# Side-chain preferences of a minibinder against a response regulatory domain

The binder covers a largely helical surface of a response regulatory domain-containing protein from Alphaproteobacteria. Proline, leucine and methionine side chains form a hydrophobic patch there, with acidic residues at either end.

Target sequence: MKKPVVLVVEDDPLQMMIAGDLVEDALAPIFAQNADEAIVMLEGRDDIRIVLTDVDMPGSMDGLRLAAIVRNRWPPIQLVVVSGHMLLEHAELPERSRFFNKPYAPDKMIGALRSLVA

Starting binder sequence: SKKLIKELFELVKKSEKEMKKLLKELIKNPEEHEKVKIWVKKAYKIVDDAEKNNHSAEKIRYYISEIEKLAKKGIKKLERAIANQ

Backbone model:
């Protein structure tokens, strides 16, 4: 049985490894280090079900911009946004985005991801 | 600081060695080979970042702790894959 694909967008190698470990039992993670890489992958594949992107204010404009682009260009794809800054929580996120503040409970994150692909 | 960076490097090197040893026992599994290759690349990048950025002892200890957890899980998954072939 083929696991749903999640695109993990994260420039920190340790956080990328942590996210991959968290999701790989239920989802098939693929990785991009920035928004430009993520867009190339989204344009080259039709099987991505979730975009999980790390965004921080103010140095994470790529993550917020990416989320907006994904919602506009690939409406069916589910968006999950992770940030260490409370200021991004609600006002600047695209419609139908899930938000997790760092540090997040791993069980809650994977539960949300599973529900989004159910 | 220099001692902790060396510990981090040795942890990654040991983990790479164990994972590659286990990969030799898997029959024609390019997916698992690719996963290990990516894991090792990211792990060495973390060591390189710690050296270049002169990270604090606290941050390097955090890296050691997290990488050890990730390596143990990765090794267990490889062992399970070997048992299931």
């Amino acid at each position: 049985m083929k696991k749903p694909v999640v695109l993990v967008v994260e420039d920190d190698p340790l956080q990328m490894m942590i996210a991959g470990d968290l999701v790989e039992d239920a989802l098939a993670p693929i990785f991009a280090q920035n928004a430009d890489e993520a867009i190339v992958m989204l344009e080259g594949r039709d099987d991505i079900r979730i975009v999980l992107t790390d965004v921080d204010m103010p140095g994470s404009m790529d993550g917020l911009r990416l989320a907006a682009i994904v919602r506009n260009r690939w409406p069916p794809i589910q968006l999950v946004v992770v940030s260490g800054h409370m200021l991004l929580e609600h006002a600047e996120l695209p419609e139908r985005s899930r938000f997790f503040n760092k540090p997040y409970a791993p069980d809650k994150m994977i539960g949300a991801l599973r529900s989004l692909v159910a | 600081s220099k001692k902790l960076i060396k510990e981090l490097f040795e942890l990654v090197k040991k983990s790479e060695k164990e994972m590659k040893k286990l990969l030799k026992e898997l029959i024609k599994n390019p997916e698992e080979h690719e996963k290990v290759k990516i894991w090792v690349k990211k792990a060495y990048k973390i060591v390189d970042d710690a050296e270049k950025n002169n990270h604090s002892a606290e941050k390097i200890r955090y890296y050691i702790s997290e990488i050890e957890k990730l390596a143990k899980k990765g090794i267990k998954k490889l062992e399970r894959a070997i048992a299931n072939q």

The 85-residue minibinder meets this surface with its second and third helices. From helix 2, Trp39, Lys42, Lys45 and Ile46 together cover target Pro13, Leu14, Met16 and Met17. From helix 3, Tyr62, Tyr63 and Glu66 gather around target Leu14, while Leu70 lies against target Met17, Ile18 and Asp21. Binder Lys73 forms a salt bridge with target Asp21, as Lys77 does with Glu24 and Asp25.

All structures and outcomes described here are computed predictions, and none has been measured.

## 1. K77I

K77I leaves predicted affinity about level with the starting design. Lys77, on binder helix 3, pairs with target Glu24 and Asp25, whereas isoleucine makes no lasting contact. These salt bridges seem to contribute little, perhaps because water competes for the charges. Lysine is retained.

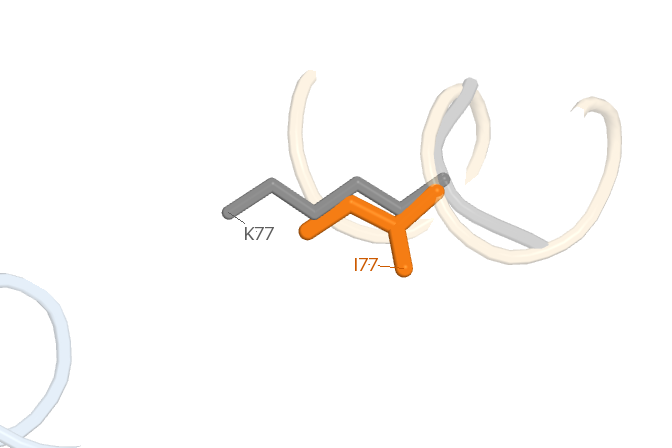
K77I, with the old binder laid onto the new pose and no target residue near enough to draw; close-ups show old side chains in gray, new ones in orange and target residues in blue. These views use one predicted model apiece and draw its polar contacts as dashes; the text goes by what most predictions agree on, which may be fewer bonds.

## 2. I46F

With I46F, the candidate is expected to be a far weaker binder than the starting design. Ile46, on helix 2, rests against target Pro13 and Leu14. The phenylalanine variant cannot be placed reliably on the target, so its contacts are unknown, but a rigid ring may be too large for this space.

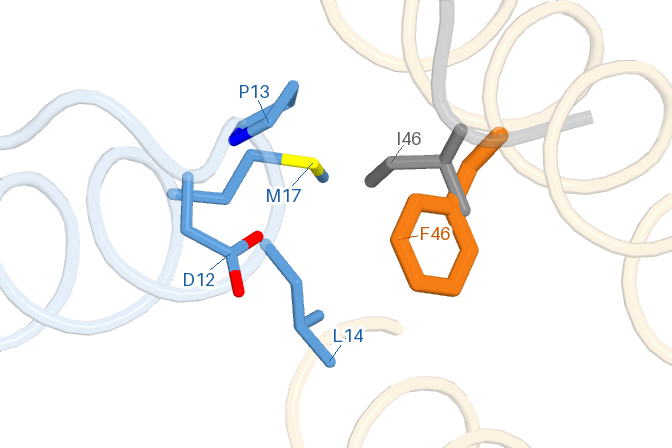
I46F beside target Asp12, Pro13, Leu14 and Met17.

## 3. K42L and K45D

Predicted affinity rises sharply with K42L and K45D, and both helix 2 edits are carried forward. Leu42 keeps the lysine's contacts with target Met16 and Met17 and also reaches Phe31. Asp45 lies against target Pro13, as Lys45 does before the edit.

Leucine plausibly suits these nonpolar neighbours better than lysine, whose charge is costly to shield from water. Because the edits arrive together, however, neither can be given the credit alone.

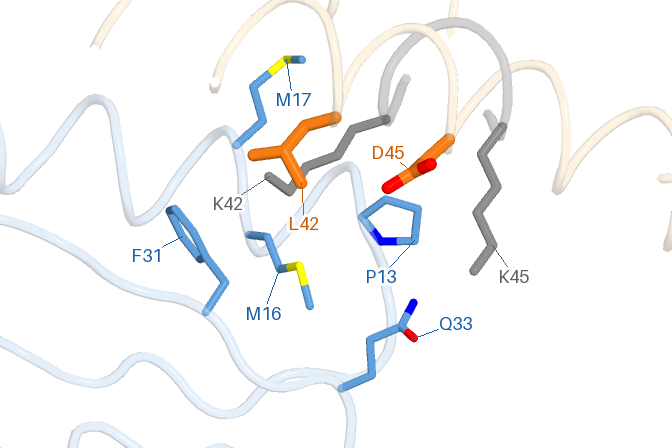
K42L and K45D with target Pro13, Met16, Met17, Phe31 and Gln33.

## 4. I38M and E66P

The candidate carrying I38M and E66P scores far below the best design so far. Before the edits, binder Ile38 touches target Phe31 and binder Glu66 touches target Leu14; afterwards, no dependable complex emerges. Proline lacks a backbone amide hydrogen and probably disrupts helix 3, although the methionine on helix 2 may also contribute.

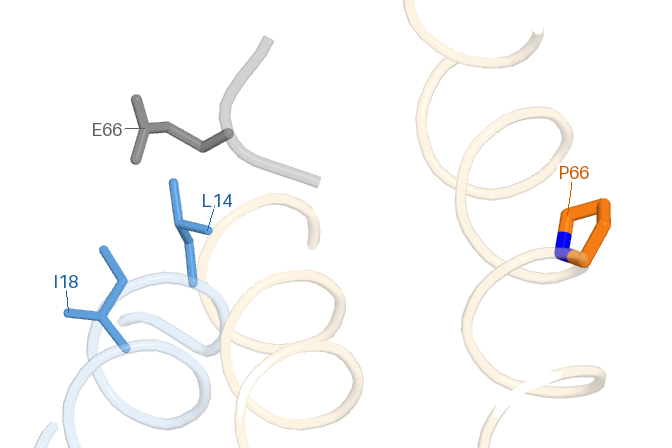
E66P near target Leu14 and Ile18, with the variant laid onto the earlier design's pose.

## 5. V40I and L42H

The predicted effect of V40I with L42H is neutral, and the pair is not kept. Position 40, on helix 2, has no stable contact with the target as either residue. His42 meets the same target residues as leucine, Met16, Met17 and Phe31, which suggests that its flat, often uncharged ring can provide similar packing.

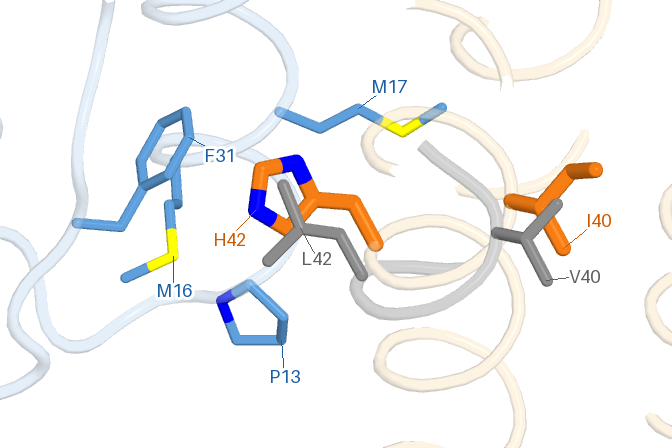
L42H and V40I with target Pro13, Met16, Met17 and Phe31.

## 6. I46A

I46A raises predicted affinity and is carried forward. In the preceding best design, Ile46 contacts target Pro13, Leu14 and Met17, whereas alanine only grazes Pro13. Its neighbours on helix 2 now engage: Ala43 meets target Met17, and Asp49 meets Pro13, although this puts it near the like charge of target Asp12.

A small side chain may let the helix settle more comfortably against the target. That reading also fits the large predicted loss with phenylalanine.

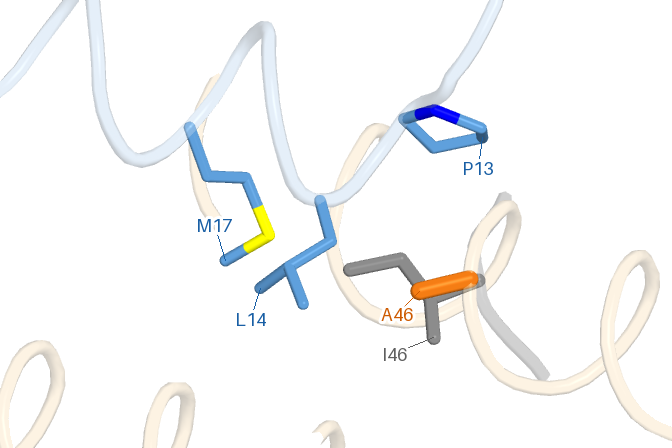
I46A beside target Pro13, Leu14 and Met17.

## 7. P30K and N84K

P30K and N84K together score about the same as the best design so far and are not adopted. Neither position 30 on helix 2 nor position 84 on helix 3 holds a contact with the target, before or after. The added positive charges are presumably too distant from its acidic residues to matter.

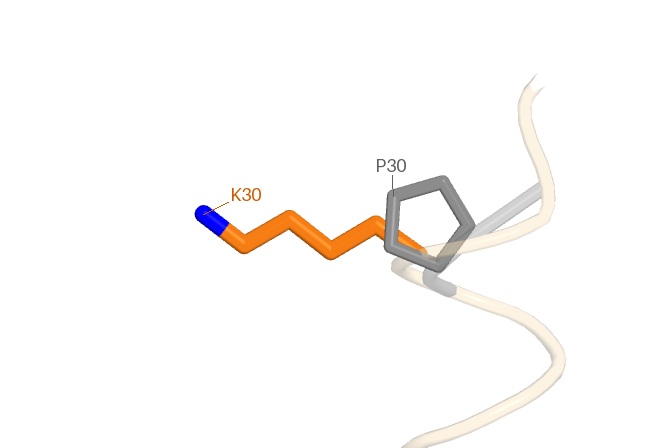
P30K, with no target residue close enough to be drawn.

## 8. L42D and K77G

Predicted affinity falls steeply with L42D and K77G, and the binder's placement becomes uncertain. Aspartate would put a negative charge where Leu42 lies among target Met16, Met17 and Phe31. Glycine removes the salt bridges to target Glu24 and Asp25 and may loosen helix 3. The tolerance of K77I casts suspicion on the aspartate, but does not clear the glycine.

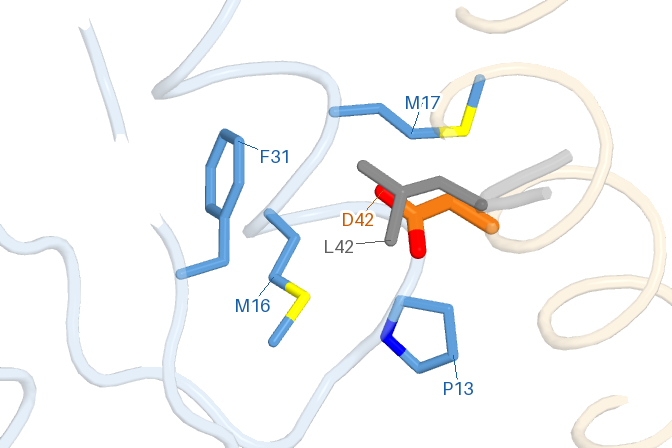
L42D with target Pro13, Met16, Met17 and Phe31.

## 9. L42H and D49Y

With L42H and D49Y, the candidate is expected to be a stronger binder, and it becomes the best design so far. His42 preserves the packing against target Met16, Met17 and Phe31. Further along helix 2, Tyr49 replaces an aspartate close to target Asp12, lies across Asp11, Asp12 and Pro13, and hydrogen-bonds to Asp11.

Relief of charge repulsion and broader packing at position 49 are the likely causes, since L42H makes no evident difference in candidate 5.

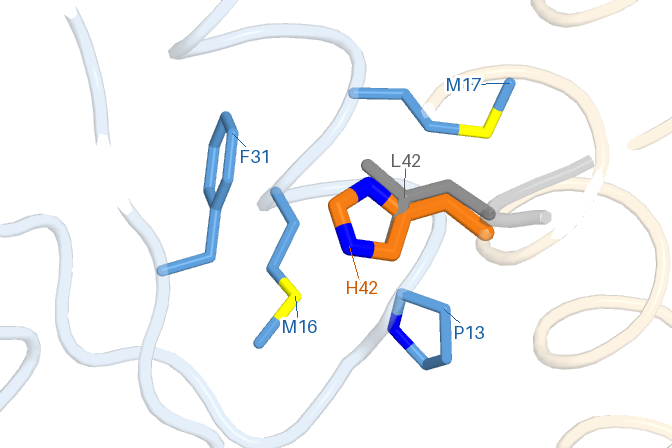
L42H among target Pro13, Met16, Met17 and Phe31.

## 10. H42L

The reversal H42L leaves predicted affinity essentially unchanged, so histidine stays. Both side chains contact target Met16, Met17 and Phe31. Their equivalence in this single edit points to D49Y as the source of the preceding gain.

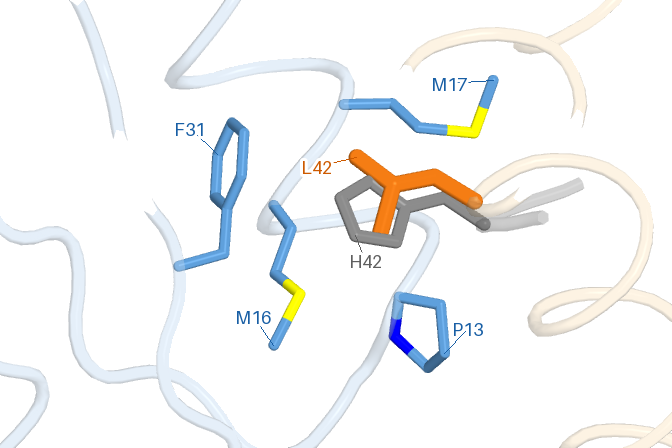
H42L among target Pro13, Met16, Met17 and Phe31.

## 11. Y49F and Y62L

Y49F with Y62L scores level with the best design so far, and neither edit is kept. Phe49 still covers target Asp11, Asp12 and Pro13, but cannot form the hydrogen bond to Asp11. On helix 3, Leu62 loses the contact that tyrosine makes with target Leu14. Both interactions appear dispensable, unless the edits have offsetting effects.

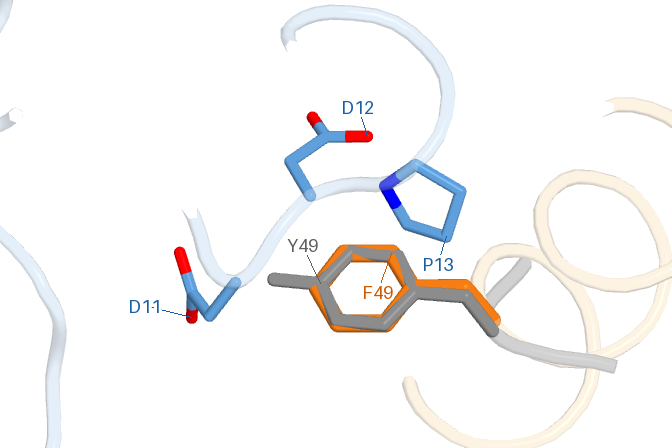
Y49F beside target Asp11, Asp12 and Pro13.

## 12. Y49F

Y49F alone also has a neutral predicted effect, and tyrosine is retained. Removing the hydroxyl eliminates the hydrogen bond to target Asp11 while preserving the ring's packing. The benefit at position 49 therefore seems to come from the ring, the removal of a negative charge, or both.

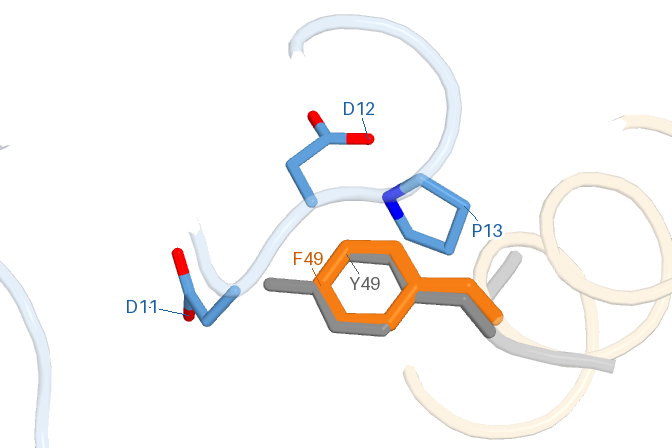
Y49F with target Asp11, Asp12 and Pro13.

## 13. H42Y and A43F

The predicted effect of H42Y with A43F is strongly negative. Tyr42 keeps target Met16 and Met17 but loses Phe31, while Phe43 touches Met17 as alanine does. Helix 3 also suffers: Ile67 parts from target Leu14, Leu70 from Met17, and Lys77 from Asp25. Enlarging adjacent side chains may wedge the binder away from the surface, though the share of each edit is unknown.

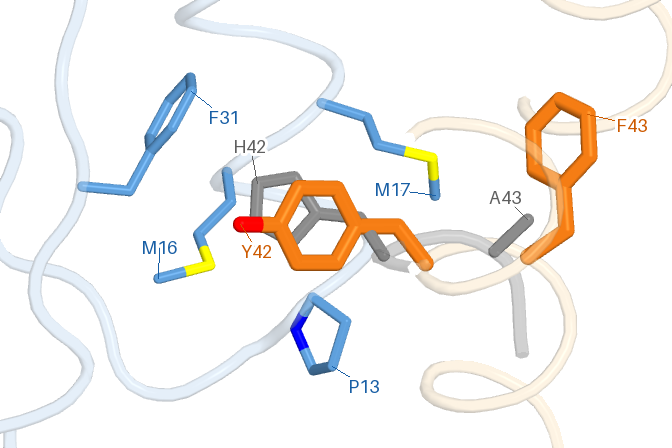
H42Y and A43F with target Pro13, Met16, Met17 and Phe31.

## 14. I67E

I67E is expected to give a much weaker binder than the best design so far. Ile67, on helix 3, sits against target Leu14 and Met17. Glutamate touches the same residues, but neither can compensate its charge, so the cost of stripping water from a carboxylate is a likely explanation. Binder Tyr49 also loses its packing against target Asp11.

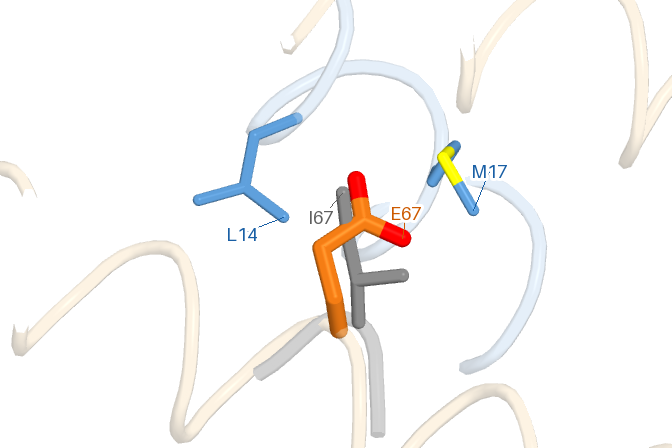
I67E beside target Leu14 and Met17.

## 15. Y49F and E66Q

Predicted affinity holds steady with Y49F and E66Q, which are not carried forward. Phe49 again keeps its packing without the hydrogen bond, and Gln66 meets target Leu14 just as glutamate does. That contact probably depends on the shape the two side chains share, with little role for charge.

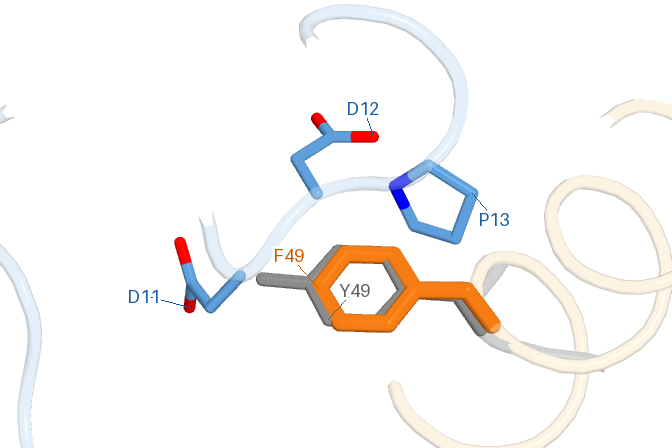
Y49F near target Asp11, Asp12 and Pro13.

## 16. L70F

L70F scores below the best design so far. On helix 3, phenylalanine keeps leucine's contacts with target Met17 and Asp21 and adds Ile18. However, binder Ala43 loses target Met17, Ile67 loses Leu14, and Lys77 loses its salt bridge to Asp25. The larger ring appears to gain local contact at the expense of the overall fit.

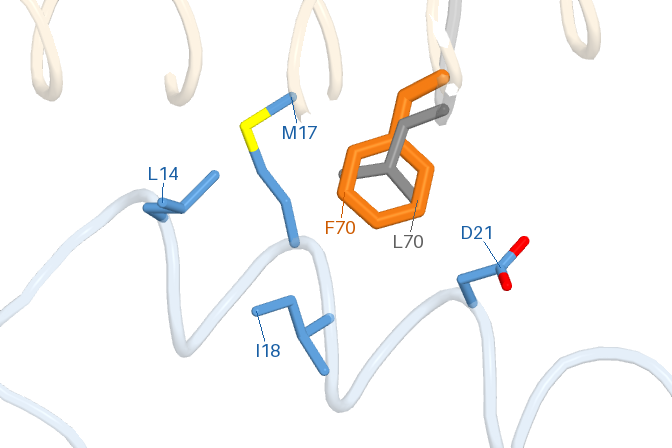
L70F with target Leu14, Met17, Ile18 and Asp21.

## 17. L70E

With L70E, predicted affinity also falls. Glutamate touches target Met17, Ile18 and Asp21, bringing its negative charge close to that of Asp21. Binder Lys73 loses its salt bridge to that aspartate, although Lys77 gains one. Repulsion and poorer hydrophobic packing probably both contribute, and reaching Ile18 again brings no net benefit.

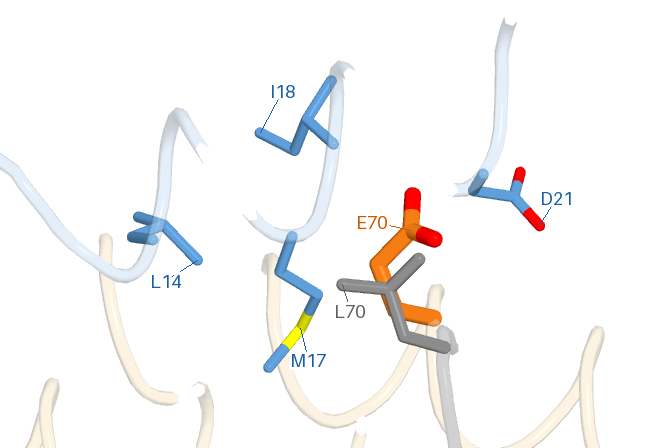
L70E with target Leu14, Met17, Ile18 and Asp21.

## 18. H42V and Y49D

H42V and Y49D together score far below the best design so far. Val42 touches target Pro13, Met16 and Met17 but falls short of Phe31. Asp49 gives up the ring's broad contact and restores the like charge beside target Asp12. Undoing D49Y probably explains part of the loss, and valine, which is short and less suited to helices, may add to it.

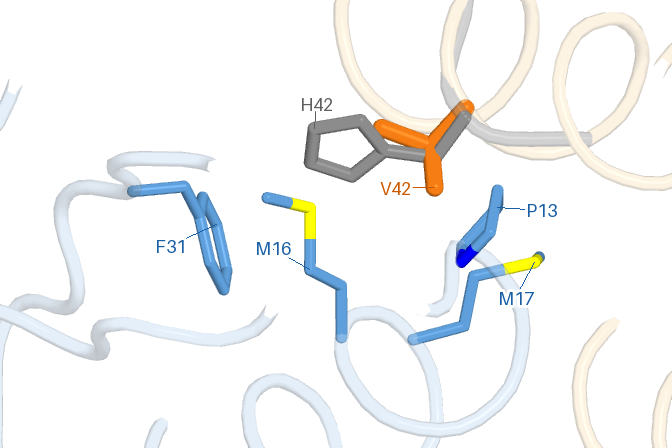
H42V among target Pro13, Met16, Met17 and Phe31.

## 19. H42N and K77Y

H42N with K77Y has a large negative predicted effect, and the modelled complex is too uncertain for its contacts to be read. Small, polar asparagine may be a poor substitute for the histidine ring against target Met16, Met17 and Phe31. Tyrosine adds bulk at position 77 and cannot form salt bridges with target Glu24 and Asp25. The two effects cannot be separated.

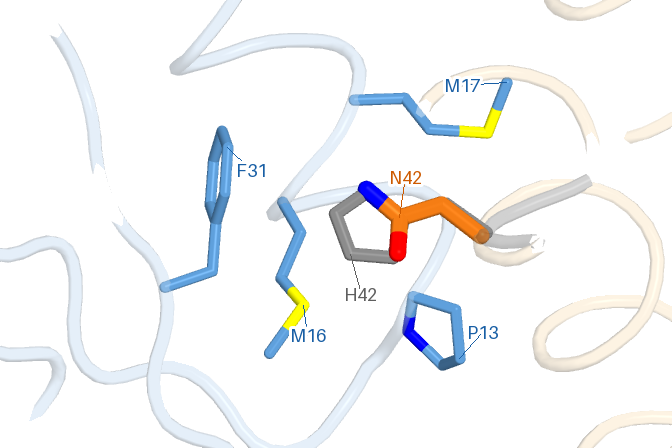
H42N near target Pro13, Met16, Met17 and Phe31, with the variant laid onto the earlier design's pose.

## The best design and what the target favors

The best design overall is candidate 9, which carries K42H, K45D, I46A and D49Y relative to the start. It is expected to be a far stronger binder than the starting design, and its interface is predicted with confidence.

Final binder sequence: SKKLIKELFELVKKSEKEMKKLLKELIKNPEEHEKVKIWVKHAYDAVDYAEKNNHSAEKIRYYISEIEKLAKKGIKKLERAIANQ

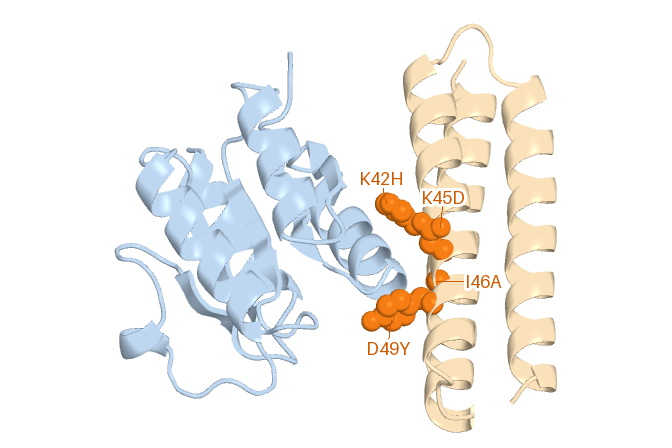
The whole final complex, with the target in pale blue, the binder in pale orange and the side chains that differ from the start as orange spheres.

The predictions favor a close, mostly nonpolar fit over target Pro13, Leu14, Met16, Met17 and Phe31. On binder helix 2, this means leucine or histidine at position 42, reaching Phe31, and a small alanine at 46. At position 49 they favor an uncharged aromatic ring over target Asp11, Asp12 and Pro13, with or without a hydrogen bond. Binder Ala43 and Asp45 belong to this arrangement, but neither is tested alone.

On helix 3, the predictions favor the aliphatic Ile67 against target Leu14 and Met17, and Leu70 against Met17 and Asp21. Binder Lys73 and Lys77 complement the acidic rim, although isoleucine is tolerated at 77, as are leucine at 62 and glutamine at 66.

The predictions disfavor negative charge at binder positions 49, 67 and 70, and phenylalanine at 46 or 70. With less certainty, since the evidence comes from paired edits, they also argue against aspartate, asparagine, valine or tyrosine at 42, a bulky residue at 43, and proline or glycine within helix 3.